User: The target is a lipoyl-binding domain-containing protein from the PVC group: MKLKMKMPDLSANEAEIEVVRWLIEPGQAVKRGQPLVEVQTDKAVVEVEALATGVLVEHCVAPGAVVTVGQAIAVLEIAELP

The starting antibody Fv is: VH: QVQLQESGPGLVKPSETLSLTCTVSGGSNISNALAWGWIRQPPGKGLEWIGSIYLTGRILYNPSLKSRVTISVDTSKNQFSLKMNSMTAADTAVYYCARDGLQSGWFDVVDSKNDGDYWGQGTLVTVSS VL: QSALTQPPSVSGAPGQRVAISCTGSSARNFENNPVHWYQQLPRTAPKLLIYGNDKRPSGVPDRFSGSQSGTSASLVITGLQPEDEADYFCQSFEDSLKAVVFGTGTKVTVL

Where do they meet?

Expert: CDR-H3 pairs backbone to backbone with the target's K2–K6 strand and reaches L51 and A52. CDR-H1 meets L81, CDR-H2 meets R32, and the light chain contacts K6 and D9. H: and L: mark heavy and light chain residues, target residues have no prefix, and each chain is numbered sequentially. All structures and binding effects here are predictions, not laboratory measurements.

User: What does H:G105→P do?

Expert: This CDR-H3 glycine only grazes K6. The mutant is strongly favored by the calculation and becomes the current lead. Proline adds no contact, so it may help by stiffening the loop beside the paired stretch.

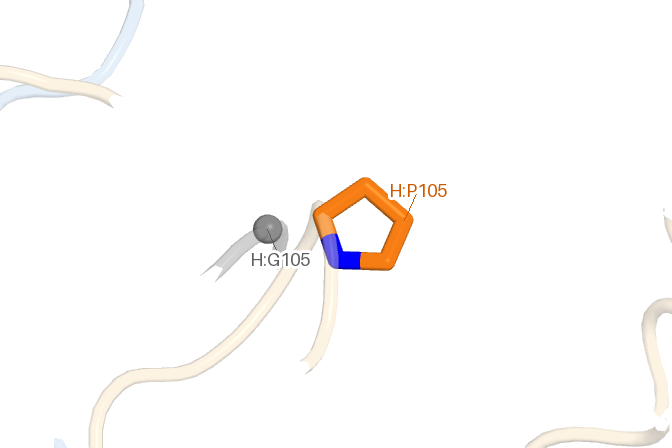
H:G105→P, with no target residue close enough to draw; close-ups show old side chains gray, new ones orange and target residues blue. In every panel, a dashed line is a polar contact in that particular model; the text goes by what most predictions agree on, which may be fewer bonds.

User: What about H:L55→E with H:G57→L?

Expert: In CDR-H2, H:L55 rests against A52 and hydrogen-bonds to R32 through its backbone, while H:G57 skims R32. The calculation is indifferent, so the current lead stays. Neither new residue holds a steady contact, though a bond gained between H:S112 and E80 may compensate.

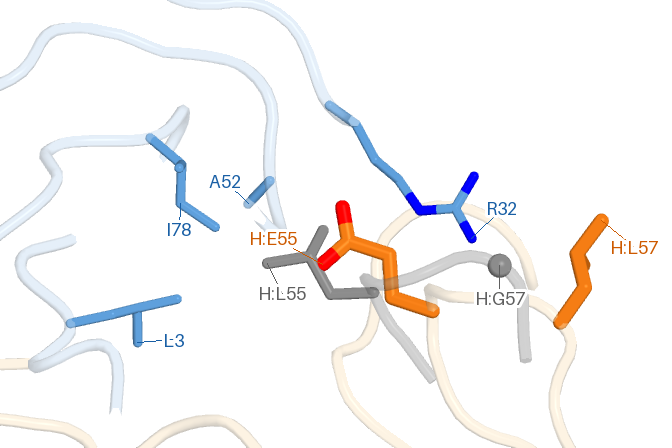
H:L55→E and H:G57→L, with L3, R32, A52 and I78.

User: And H:T56→G with H:D108→N?

Expert: H:T56 touches L51 and makes a backbone bond to R32. H:D108 pairs with K4's backbone and forms a salt bridge with K6. The calculation favors this mutant, now the current lead. CDR-H2 loosens its hold on R32, while asparagine keeps the pairing and hydrogen-bonds to K6. The salt bridge seems dispensable, but neither change can be credited alone.

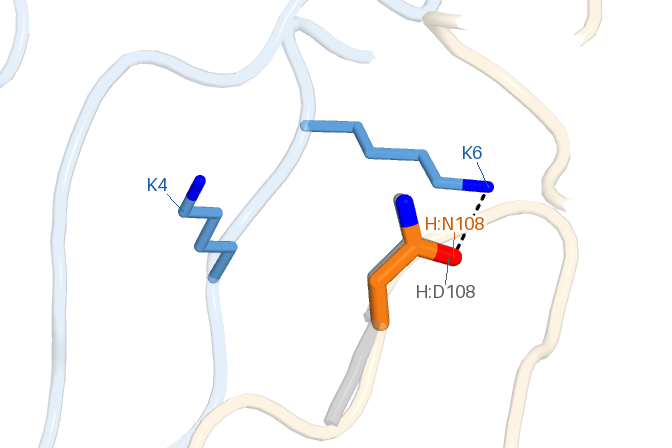
H:D108→N, with K4 and K6.

User: How does H:D111→N fare?

Expert: The aspartate lies against K2, their backbones bonded. The calculation shows no preference, and the change is dropped. Asparagine makes the same contacts, suggesting that the charge matters little here.

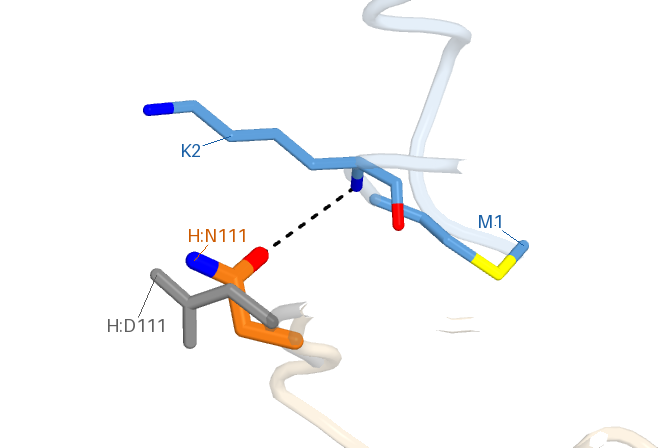
H:D111→N, with M1 and K2.

User: What happens with H:F107→S?

Expert: The ring sits among L3, M5, L51 and A52. This mutant is disfavored by the calculation. Serine only brushes the site, probably leaving that nonpolar patch poorly covered.

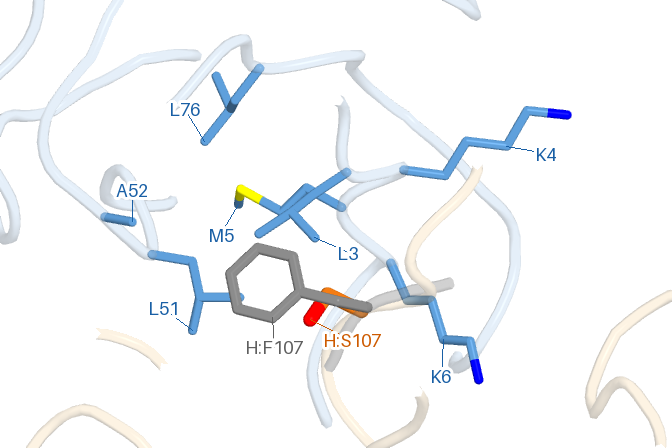
H:F107→S, with L3, M5, L51, A52 and nearby residues.

User: And H:D100→L?

Expert: This CDR-H3 aspartate has no stable target contact. The calculation strongly favors the mutant, making it the current lead. Leucine has none either, but H:S112 now touches M1, and a backbone bond to K6 passes from H:S104 to H:P105. The contacts don't clearly explain so large a gain; the loop may settle into a better shape.

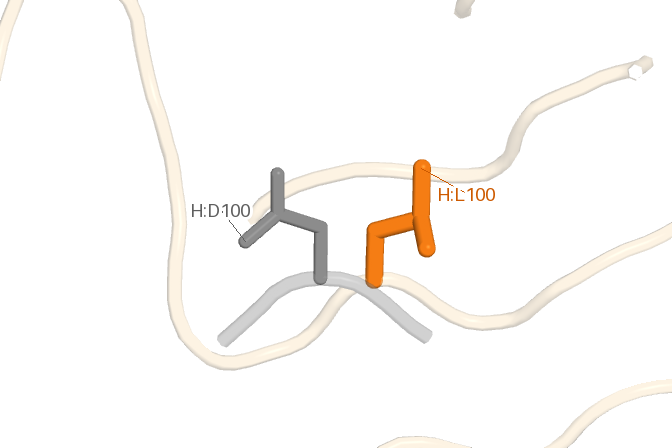
H:D100→L, with no target residue close enough to draw.

User: What does H:V109→F do?

Expert: The valine nestles against L3. Its replacement is strongly disfavored by the calculation. Phenylalanine reaches M1 as well as L3, but H:P105 and H:N108 lose their bonds to K6, and H:R58 nears the like-charged R32. The bulky ring probably shifts the loop.

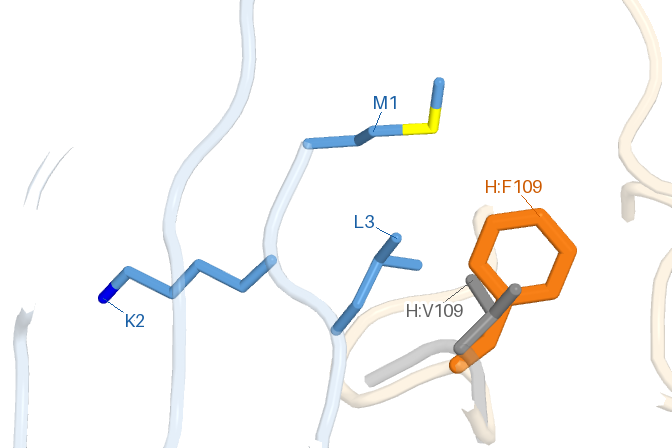
H:V109→F, with M1, K2 and L3.

User: What about H:L34→S?

Expert: This CDR-H1 leucine also leans on L3. The calculation disfavors the change. Serine has no lasting contact, and packing of H:S112 on M1 and H:K113 on E80 disappears. Leucine likely helps enclose L3 and support CDR-H3.

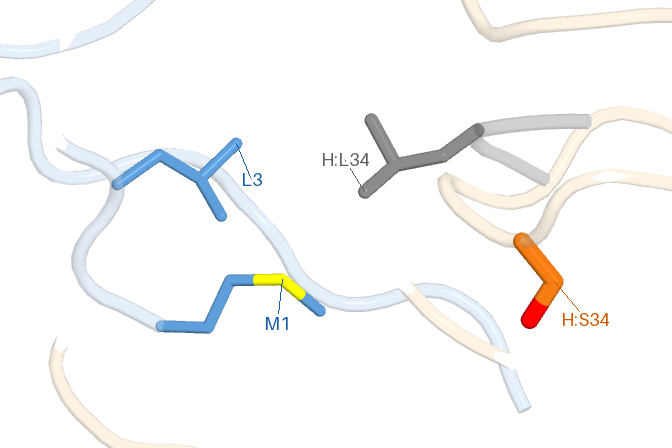
H:L34→S, with M1 and L3.

User: And H:A33→S with H:S112→R?

Expert: H:A33 grazes L81, while H:S112 touches M1 and hydrogen-bonds to E80. Together the changes are strongly disfavored by the calculation. Neither new residue engages the target steadily, and H:L34 slips from L3 to M1. Arginine may be too long for this spot despite the nearby glutamate, though either change could be responsible.

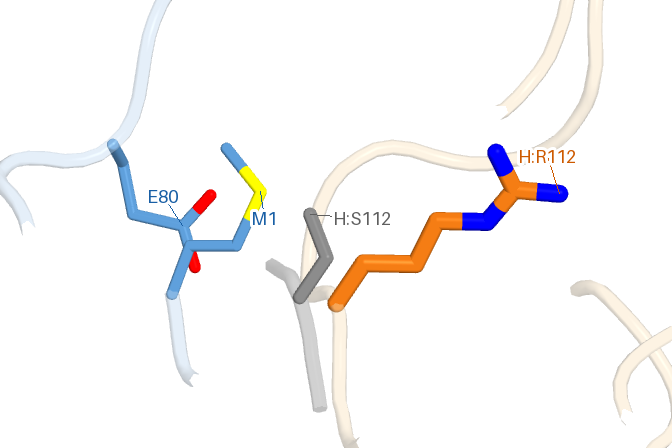
H:S112→R, with M1 and E80.

User: How does H:V110→I fare?

Expert: The valine pairs with K2's backbone and lies against K2 and K4. The mutant is neither favored nor disfavored, so the current lead stands. Isoleucine keeps those contacts and adds L3 and V75, while H:N114 loses a backbone bond to E80. Both side chains are beta-branched, which likely suits the strand equally well.

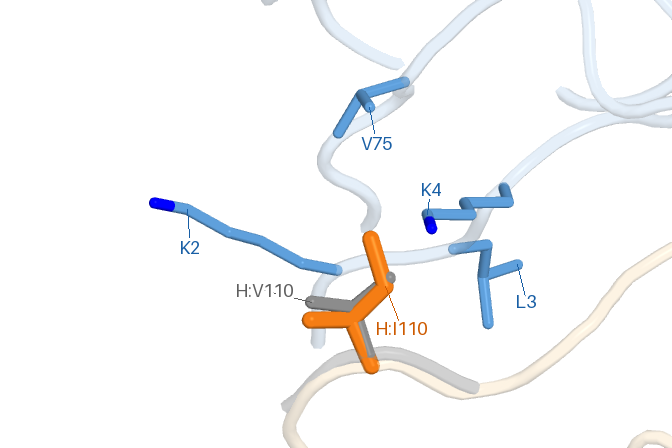
H:V110→I, with K2, L3, K4 and V75.

User: What happens with H:W106→S?

Expert: Tryptophan covers L51 and pairs with K6's backbone. The calculation strongly disfavors this mutant. Serine preserves the pairing but loses L51, and neighboring contacts with K6 and G70 go too. The large ring probably both buries L51 and braces the loop.

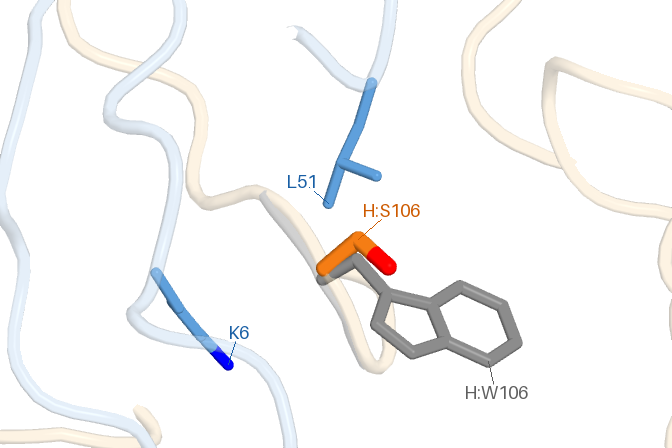
H:W106→S, with K6 and L51.

User: And H:P105→A with H:S112→N?

Expert: H:P105 makes a backbone bond to K6, and H:S112 contacts M1 and E80. This pair is strongly disfavored by the calculation. Alanine scarcely reaches K6, asparagine holds neither of serine's partners, and H:N108 loses its bond to K6. A looser loop or a poorer fit beside M1 could be the cause; the two cannot be separated.

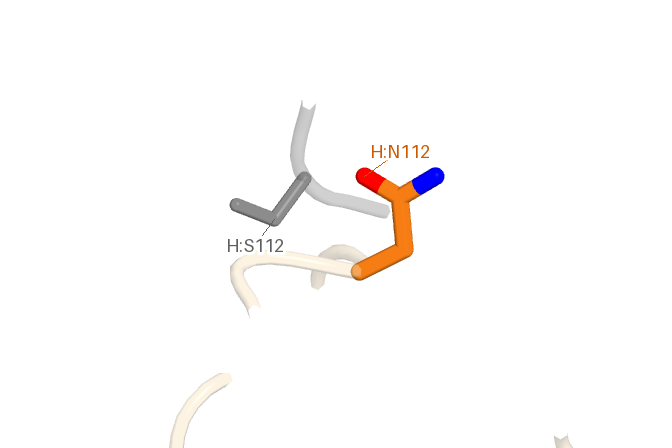
H:S112→N, with the old binder laid onto the new pose and no target residue close enough to draw.

User: What about H:N108→K with H:S112→T?

Expert: H:N108 pairs with K4 and both touches and hydrogen-bonds to K6; H:S112 meets M1 and E80. The calculation strongly disfavors the combination. Threonine retains serine's contacts, whereas lysine keeps the K4 pairing but loses K6. Placing a positive charge beside two target lysines is the likelier problem, though that change is not isolated.

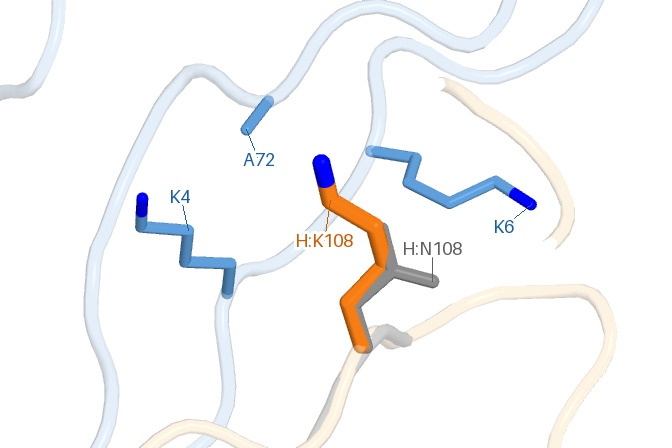
H:N108→K, with K4, K6 and A72.

User: What does H:N108→Y do?

Expert: The asparagine again starts out bonded to K4's backbone and to K6. Tyrosine is disfavored by the calculation. It lies against both lysines without the hydrogen bond to K6, and H:F107 loses M5 and A52. Although L:D95 gains a salt bridge with K6, a compact polar residue appears to fit better.

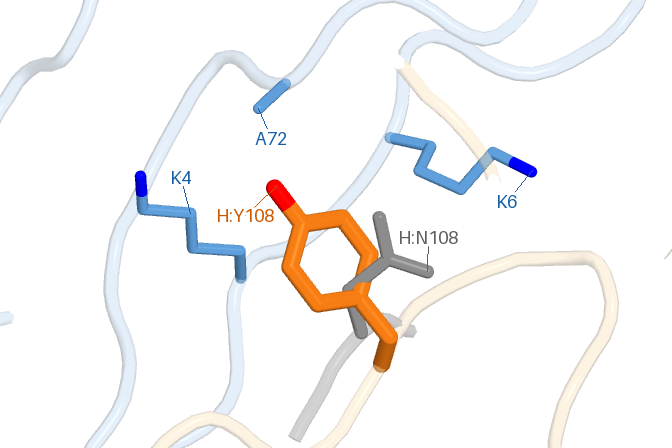
H:N108→Y, with K4, K6 and A72.

User: And H:G101→F with L:N32→L?

Expert: H:G101 skims M1. L:N32, in CDR-L1, touches G70 and bonds to K6 through its backbone. The calculation rates the mutant about level with the current lead, which stays. Phenylalanine packs against M1 and leucine adds Q71, but H:S112 loses M1 and H:N108 no longer packs against K6. Gains and losses may cancel.

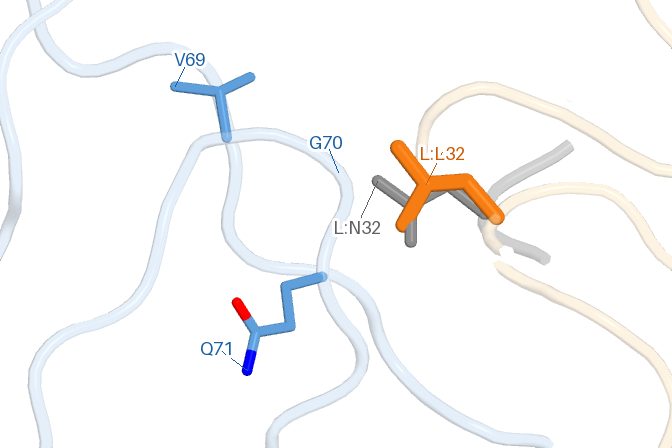
L:N32→L, with V69, G70 and Q71.

User: Which design comes out best?

Expert: The one carrying H:T56→G, H:D100→L, H:G105→P and H:D108→N. The calculation strongly favors it over the start, and its predicted interface is confident. Its sequence is: VH: QVQLQESGPGLVKPSETLSLTCTVSGGSNISNALAWGWIRQPPGKGLEWIGSIYLGGRILYNPSLKSRVTISVDTSKNQFSLKMNSMTAADTAVYYCARLGLQSPWFNVVDSKNDGDYWGQGTLVTVSS VL: QSALTQPPSVSGAPGQRVAISCTGSSARNFENNPVHWYQQLPRTAPKLLIYGNDKRPSGVPDRFSGSQSGTSASLVITGLQPEDEADYFCQSFEDSLKAVVFGTGTKVTVL

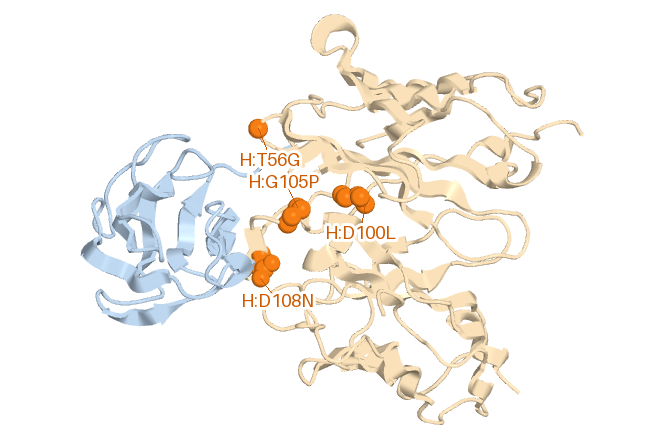
The final complex, with the target pale blue, the binder pale orange and side chains that differ from the start as orange spheres.

User: What does this target want from a binder?

Expert: The predictions favor a CDR-H3 that pairs with the backbone of K2, K4 and K6 and covers the adjacent nonpolar surface. That means large aromatics at H:W106, over L51, and H:F107, among L3, M5, L51 and A52, with aliphatic H:V109 and H:L34 against L3. H:P105 and H:L100 are favored too, probably for shaping the loop.

Compact, polar H:N108 suits K6, and valine or isoleucine serves at H:110. Small H:S112 appears to fit by M1 and E80, though it only changes alongside other residues.

The predictions argue against trimming H:L34, H:W106 or H:F107 to serine, against an aromatic ring at H:108 or H:109, and, less certainly, against positive charge beside K4 and K6. Extra contacts alone do not reliably improve predicted binding.